# Reading a nanobody interface on MelA

The target is the VOC domain of MelA from Shewanella colwelliana: GIEFTEFATPDLDFMHKVFIDFGFSKLKKHKQKDIVYYKQNDINFLLNNEKQGFSAQFAKTHGPAISSMGWRVEDANFAFEGAVARGAKPAADEVKDLPYPAIYGIGDSLIYFIDTFGDDNNIYTSDFEA

The starting binder is a nanobody (VHH) of 122 residues: EVQVVESGGGLVQPGGSLRLSCAASGFPPTSIVAIIGWYRQAPGNQHERVAIILRTGETNYPDSVKGRFTISRDNAKNTGYLQMNSLKSEDTAVYYCATLIRDSSNRYSQYWGQGTQVTVSS

The predicted pose of the binder on its target:
């Protein structure tokens, strides 16, 4: 299933208001990057406001848009390596704003493979802070 | 500094064979070469993937080379091999090795060699 949806934006305040109006709650901020975590029930949104890098360039090209998704998998390295073996294009570590294995998807967006989710052992407890 | 070095290219007649080698070095012993791949580019064309092998031995080939090309690897030497049989003139290209290396923090980086020319001509 889908673990998160990441939105790239040049305008954090506007997108924040949109998420709040749709019933999301702002919960955490990423420890290293300008990325904010929002949640509504089981739906996780990431709002990326980095000024440089993949998300910044994606927002310049497309305007505010979905720049990546996180897919739930049992073993992130296995899923990533299998996808690349079947022809997926790997995203280099220098390209990504998040430290998870990723491939390019539709429209040159990123698909991250996430193997830590649910309960207390998930990316939002490890990589984000209140 | 990570290095990827191809060798084994050359001139061969149609129906002939060549064996390419790809050696990866310059990374700590805690890193692993997760994937070794061979790509080719003829003048005016984009890179075409011709073979991929995972550390586990799983392989993938496009239809254009399936049954004629065989990729293998020696994990102890961090070296990959491409056995090319029944070569045709359309196989003429620069062949590039690409490696996907996973470090101890599970971060992946891709490294390309400089390429080796393969020419199939009578």
């Amino acid at each position: 299933g889908i673990e998160f949806t990441e939105f790239a934006t040049p305008d954090l305040d506007f997108m924040h208001k949109v998420f709040i109006d749709f019933g999301f709650s702002k919960l955490k901020k990423h420890k290293q990057k300008d990325i904010v975590y929002y949640k509504q029930n089981d739906i996780n949104f990431l709002l990326n406001n980095e000024k440089q890098g993949f998300s910044a360039q994606f927002a310049k090209t497309h305007g505010p848009a979905i720049s990546s998704m996180g897919w739930r998998v049992e073993d992130a390295n296995f899923a990533f390596e299998g996808a690349v073996a079947r022809g997926a294009k790997p995203a280099a570590d220098e390209v990504k704003d998040l430290p998870y294995p990723a491939i390019y998807g539709i429209g040159d967006s990123l698909i991250y493979f996430i193997d830590t989710f649910g309960d207390d052992n998930n990316i939002y407890t490890s990589d984000f802070e209140a | 500094e990570v290095q990827v070095v191809e060798s084994g290219g050359g001139l061969v007649q149609p129906g002939g064979s060549l064996r390419l080698s790809c050696a990866a070095s310059g990374f700590p012993p805690t890193s692993i070469v997760a994937i070794i791949g061979w790509y080719r580019q003829a003048p005016g064309n984009q890179h075409e993937r011709v073979a991929i092998i995972l550390r586990t031995g799983e392989t993938n080939y496009p239809d254009s080379v399936k049954g004629r090309f065989t990729i293998s690897r020696d994990n102890a030497k961090n070296t990959g091999y491409l056995q090319m049989n029944s070569l045709k003139s359309e196989d003429t290209a620069v062949y590039y090795c690409a490696t996907l290396i996973r470090d101890s923090s599970n971060r992946y980086s891709q490294y390309w060699g400089q390429g080796t020319q393969v020419t199939v001509s009578s």

The site on MelA comprises a helix carrying Asn77, Phe80, Glu81, Val84 and Ala85, a loop through Pro90 and Ala92, the acidic pair Asp93 and Glu94, and a further loop with Pro99 and Pro101. The nanobody starts with its CDR1 and CDR2 loops against the helix, while CDR3 reaches from there to the target's Asp93. Numbering is sequential along each chain and follows no antibody scheme.

All structures and binding effects here are computed estimates that await experimental testing. Each mutant is made from, and compared with, the best design so far, called the parent sequence.

## CDR3 and the CDR1 loop

Honestly, the R102N/S109G mutant looks like a large step backward in predicted binding. In the parent, binder Arg102 rests against target Asn77 and forms a salt bridge with Glu81, while binder Ser109 only grazes the acidic pair. The mutant has no reliable placement on MelA. Losing the charge pair is a plausible cause, though glycine may also loosen the loop.

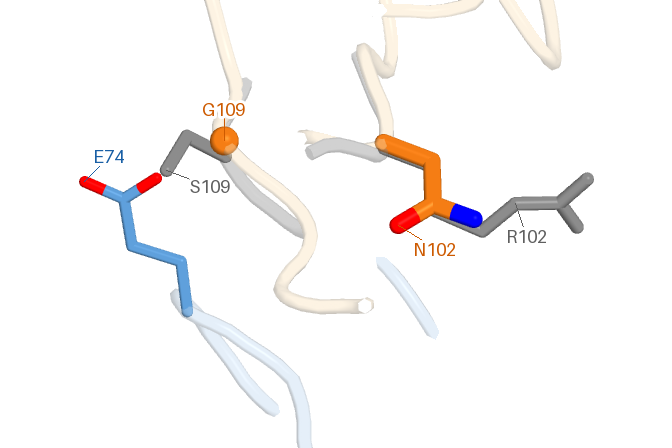
R102N and S109G with target Glu74, the old binder overlaid on the new pose; old side chains are gray, new ones orange and target residues blue. Each close-up shows one of several predicted models, with close polar atoms joined by dashes; only those that persist from model to model count as bonds in the text.

For binding to the target, S31I/A34L/Y108F is predicted to be very harmful. The parent's Tyr108 hydrogen-bonds to target Asn77 and Glu81 and lies against Phe80 and Pro101. Binder Ala34 also touches target Glu81, whereas binder Ser31 has no lasting partner. No convincing complex emerges, perhaps because phenylalanine lacks the hydroxyl or because leucine crowds the helix.

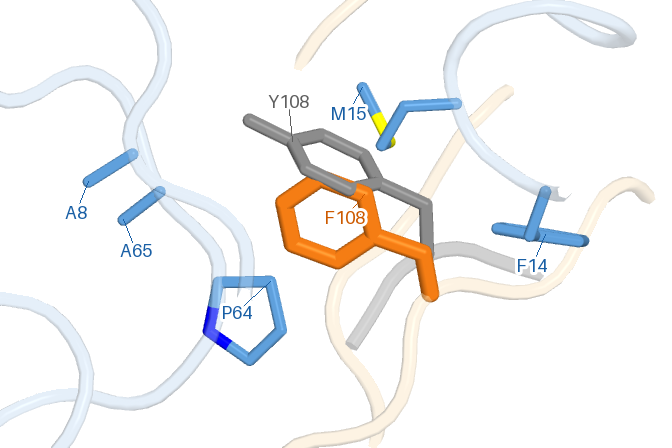
Y108F with target Ala8, Phe14, Met15, Pro64 and Ala65, the old binder overlaid on the new pose.

P28S/P29S/L100F is a predicted gain for binding. Binder Leu100 sits against target Phe80 and Pro90, and phenylalanine keeps both while reaching Ala92. A broad aromatic ring seems well suited to this nonpolar patch. Binder positions 28 and 29 stay off the target, although replacing prolines could reshape CDR1. All three edits enter the parent sequence.

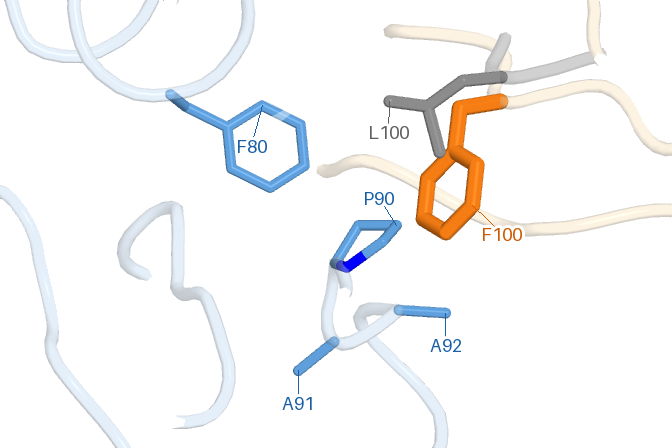
L100F with target Phe80, Pro90, Ala91 and Ala92.

In the I32R/N106G mutant, modelled recognition of the target is better. Binder Asn106 touches and hydrogen-bonds to target Asn77, and glycine makes a hydrogen bond there through its backbone. Its flexibility may ease the turn of CDR3. Binder residue 32 has no stable contact in either form, so the contacts do not settle the cause. Both edits are carried forward.

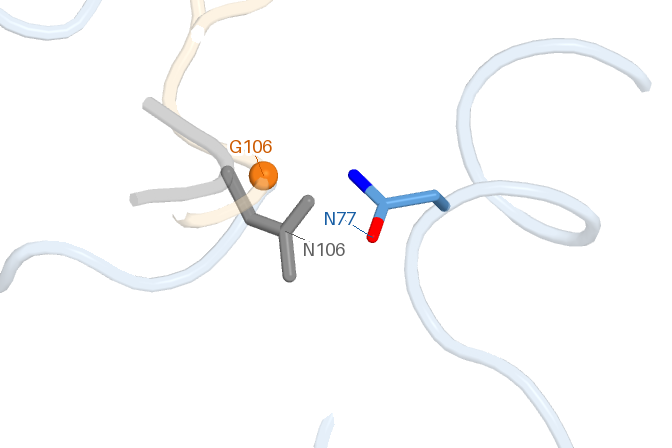
N106G with target Asn77.

The binder with D103S/G106N is expected to bind about as avidly as the parent sequence. Binder Asn106 keeps the backbone hydrogen bond to target Asn77 and adds some packing, while binder position 103 remains unengaged. Glycine therefore seems dispensable at 106, at least alongside Ser103. The parent stays unchanged.

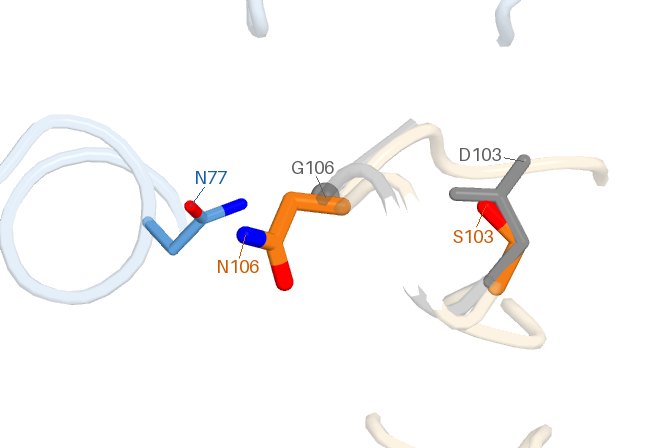
G106N and D103S with target Asn77.

If S29P/F100L/G106N is made, the binder is predicted to bind much worse. Binder Leu100 falls short of target Ala92, Asn106 trades the backbone hydrogen bond to target Asn77 for packing, and Pro29 finds no partner. The binder's framework residue Arg49 also loses its hydrogen bonds to the backbone of target Gly87 and Ala88. Poorer coverage of that loop may contribute.

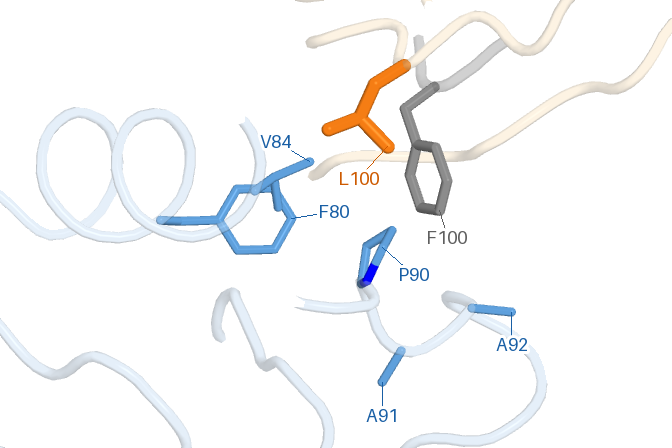
F100L with target Phe80, Val84, Pro90 and Ala92.

## CDR2 and CDR3 along the helix

The I52V/R102N/Q110T mutant looks, in the prediction, like a major step backward. In the parent, Ile52 touches target Val84, Arg102 pairs with target Glu81, and Gln110 has a backbone hydrogen bond with target Glu94. The mutant cannot be placed with confidence. Suspicion again falls on the missing arginine, though the other edits could share the blame.

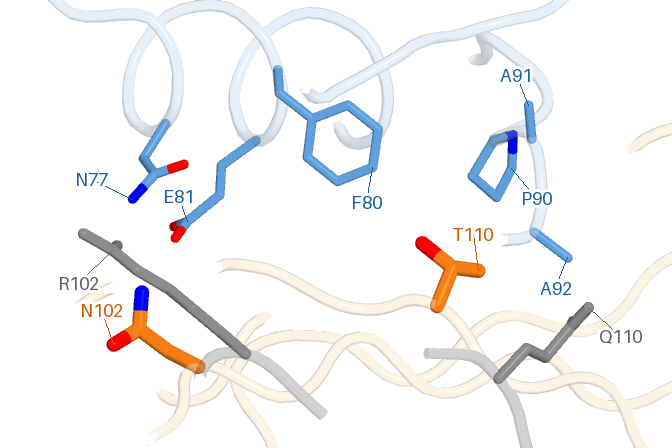
Q110T and R102N with target Asn77, Phe80, Glu81, Pro90 and Ala92.

For binding to the target, T56N/Q110E is computed to be inconsequential. Binder position 56 makes no sustained contact either way. Binder Glu110 gives up the backbone hydrogen bond and merely brushes target Ala92 and Glu94, while binder Glu58 gains a salt bridge to target Arg86. These changes may offset each other, and neither edit is kept.

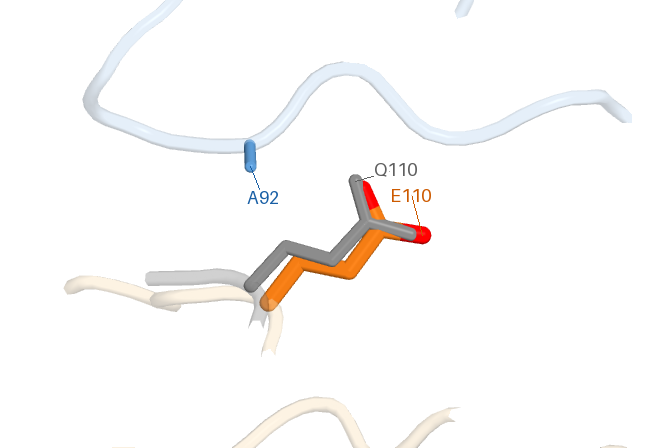
Q110E with target Ala92.

R102N/Y108N is a large predicted loss for binding. Binder Asn102 offers target Glu81 a hydrogen bond in place of a salt bridge. Binder Asn108 abandons the tyrosine's contacts with the helix and bonds to target Lys96 and Pro99, and the nanobody shifts. Short, neutral amides apparently cannot replace the arginine's charge and the tyrosine's broad ring together.

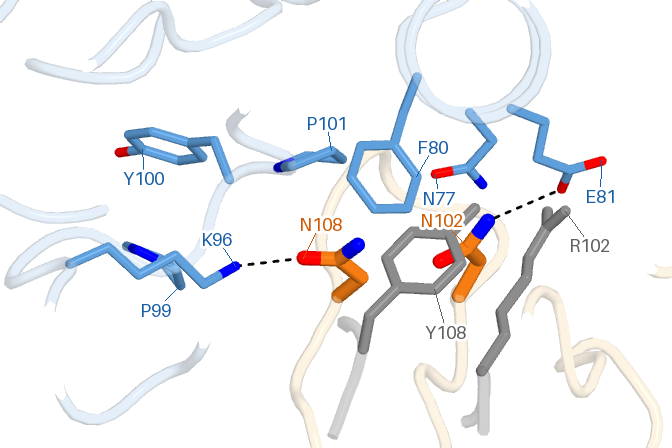
Y108N and R102N with target Asn77, Phe80, Glu81, Lys96, Pro99 and Pro101.

In the L54H/N60V mutant, predicted recognition is far poorer. Binder His54 retains leucine's packing against target Glu81 and Ala85 and adds a hydrogen bond to Glu81. Binder Val60 touches target Arg86 and Gly87 but cannot make asparagine's hydrogen bond to the Ala85 backbone. Target Glu81 switches its salt bridge from binder Arg102 to Arg55, and target Asp93 loses its bridge to binder Arg107. The new CDR2 contacts seem to come at CDR3's expense.

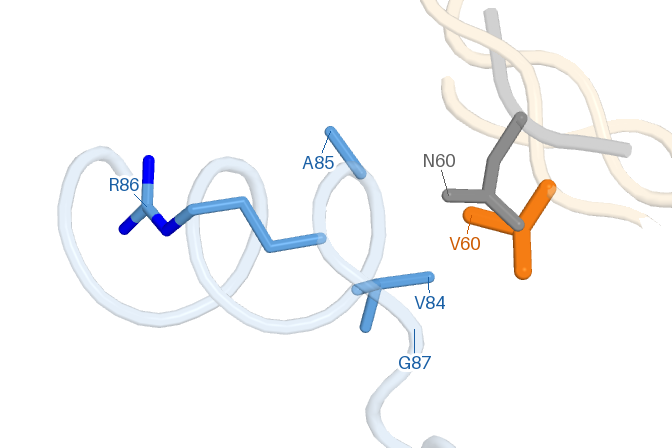
N60V with target Val84, Ala85, Arg86 and Gly87.

## The Pro90 loop and the acidic pair

The binder with F100L/G106N/Q110E is expected to bind far less avidly than the parent sequence. Leu100 again loses target Ala92, and Glu110 loses the backbone hydrogen bond to target Glu94, although Asn106 keeps its link to target Asn77. Binder Arg107 also gives up its salt bridge to target Asp93. Because the other two edits each appear in neutral mutants, F100L is the leading suspect.

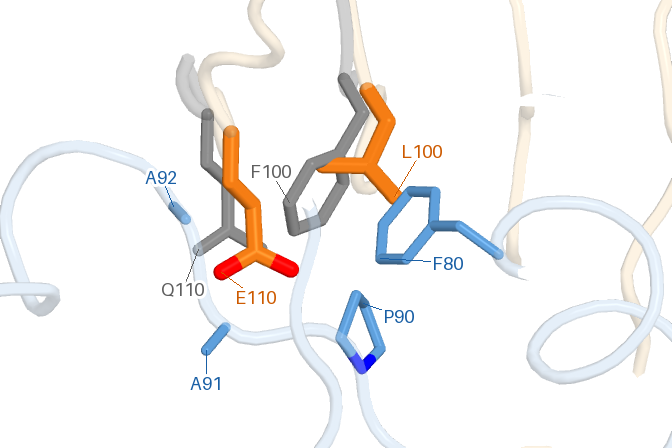
F100L and Q110E with target Phe80, Pro90, Ala91 and Ala92.

If R32I/Q110E is made, the binder is predicted to bind about equally well. Neither arginine nor isoleucine at binder position 32 holds on to MelA, and binder Glu110 again exchanges a backbone hydrogen bond for glancing contact with target Ala92 and Glu94. Both positions appear tolerant of these edits, and the parent is retained.

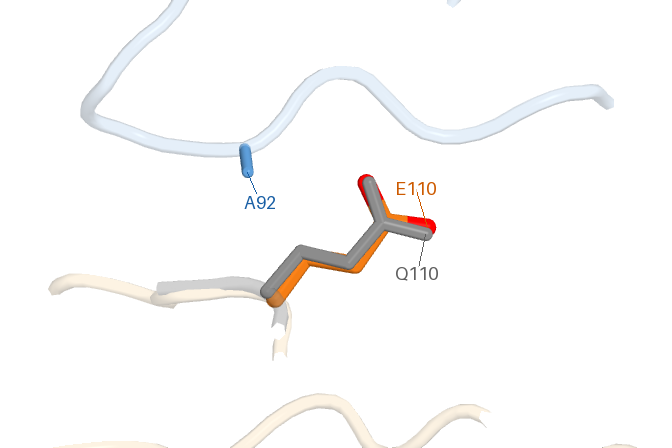
Q110E with target Ala92.

Honestly, the F100L/G106N mutant looks like a step backward for modelled binding. Binder Leu100 keeps target Phe80 and Pro90 but misses Ala92, and binder Asn106 touches target Asn77 without a hydrogen bond. Since G106N is tolerated alongside D103S, this is the clearest suggestion that the ring at 100 matters. The contacts do not clearly explain why adding S29P or Q110E deepens the loss.

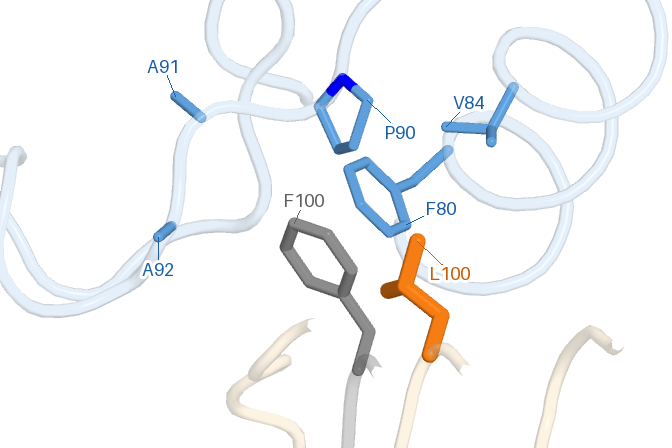
F100L with target Phe80, Val84, Pro90 and Ala92.

For binding to the target, R107S/S109G is predicted to be severely harmful. Binder Arg107 lies against target Asp93 and Pro99 and forms a salt bridge with the aspartate, whereas serine manages only a hydrogen bond to it. Binder Gly109 loses serine's hydrogen bond to target Glu94. Both edits take partners from the acidic pair, which probably accounts for the loss.

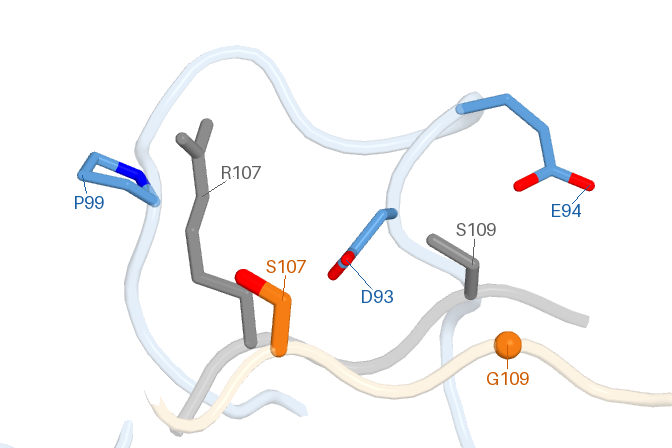
R107S and S109G with target Asp93, Glu94 and Pro99.

## Around target Glu81 and Ala85

L54K/Q110E is a heavy loss for computed binding. The parent's Leu54 rests on target Glu81 and Ala85, and its Gln110 bonds to target Glu94, but the mutant yields no trustworthy arrangement. As Q110E is tolerated elsewhere, lysine is the likelier cause. Despite the nearby glutamate, a long charged side chain may be hard to accommodate against the helix.

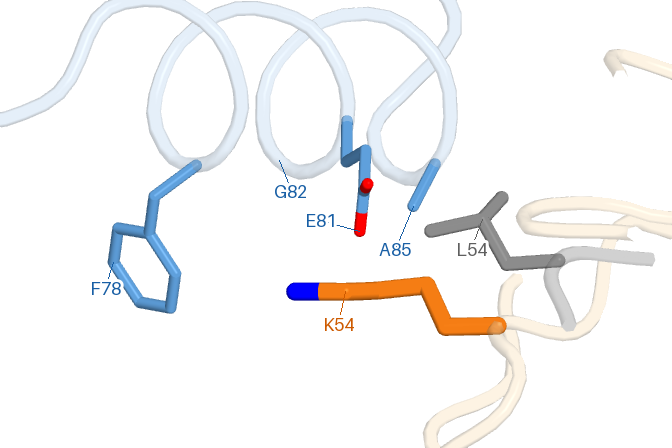
L54K with target Phe78, Glu81, Gly82 and Ala85.

In the L54R/Y108R mutant, recognition is predicted to be much poorer. The edits replace binder Leu54 and Tyr108, both of which lie against target Glu81, and the resulting complex is too uncertain to read. Arginine may be too long at 54 and a poor substitute for a ring beside target Phe80 and Pro101.

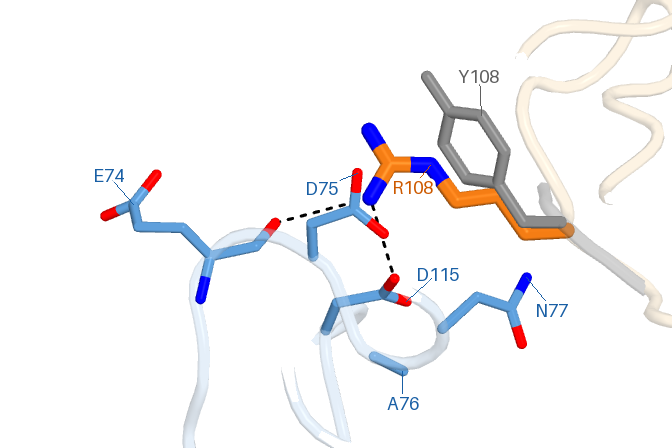
Y108R with target Glu74, Asp75, Ala76, Asn77 and Asp115, the old binder overlaid on the new pose.

The binder with L54H/Y108W/S109N is expected to bind much less avidly than the parent sequence. No dependable binding geometry appears. Tryptophan is aromatic but bulkier than binder Tyr108, and may not reproduce its hydrogen bonds to target Asn77 and Glu81. The other edits could disturb binder Leu54's packing on the helix and binder Ser109's bond to target Glu94.

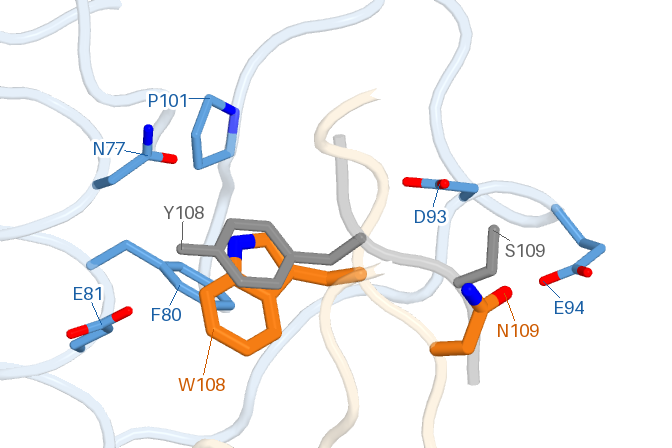
Y108W and S109N with target Asn77, Phe80, Glu81, Asp93, Glu94 and Pro101.

If L54T/Q110E is made, the binder is predicted to bind better. Binder Thr54 keeps leucine's contact with target Ala85 but withdraws from Glu81, while binder Glu110 drops its backbone hydrogen bond and skims target Ala92 and Glu94. The earlier neutral mutants with Q110E point toward threonine, though it is never tested alone. No new strong contact explains the gain; a compact side chain may simply leave target Glu81 more room to engage CDR3. Both edits are kept.

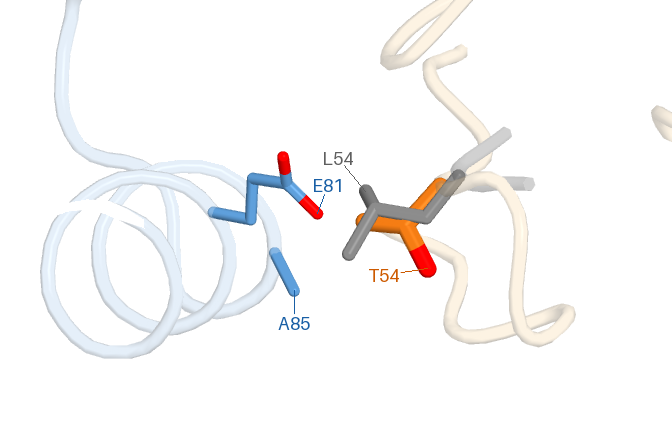
L54T with target Glu81 and Ala85.

## The interface as a whole

The best design carries P28S, P29S, I32R, L54T, L100F, N106G and Q110E. Its interface is confidently modelled, and its predicted binding is far better than that of the starting nanobody.

Its sequence is: EVQVVESGGGLVQPGGSLRLSCAASGFSSTSRVAIIGWYRQAPGNQHERVAIITRTGETNYPDSVKGRFTISRDNAKNTGYLQMNSLKSEDTAVYYCATFIRDSSGRYSEYWGQGTQVTVSS

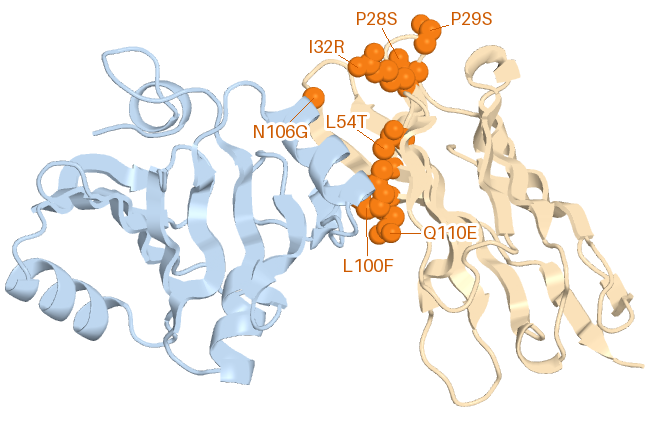
The final complex, with the target pale blue, the binder pale orange and side chains that differ from the start as orange spheres.

The predictions favor a binder whose CDR3 carries the interface. That means phenylalanine at 100 to cover target Phe80, Pro90 and Ala92, and arginine at 102 to pair with target Glu81. Tyrosine at 108 supplies both ring packing and hydrogen bonds to the helix. Binder Arg107 and Ser109 suit the acidic pair, although in the final complex Arg107 packs against target Asp93 and Pro99 without a salt bridge.

In support, binder Ile35 and Ile52 offer nonpolar surface to target Val84, while binder Asn60 and Arg49 hydrogen-bond to the target backbone at the end of the helix and just beyond. Binder position 54 fares best with compact threonine, and positions 32, 56, 103, 106 and 110 accept some variation.

Because every mutant combines edits, these preferences remain inferences. The predictions disfavor designs that put histidine, lysine or arginine at binder position 54, shrink Phe100, remove the charge at 102 or 107, or replace Tyr108, even with another aromatic residue.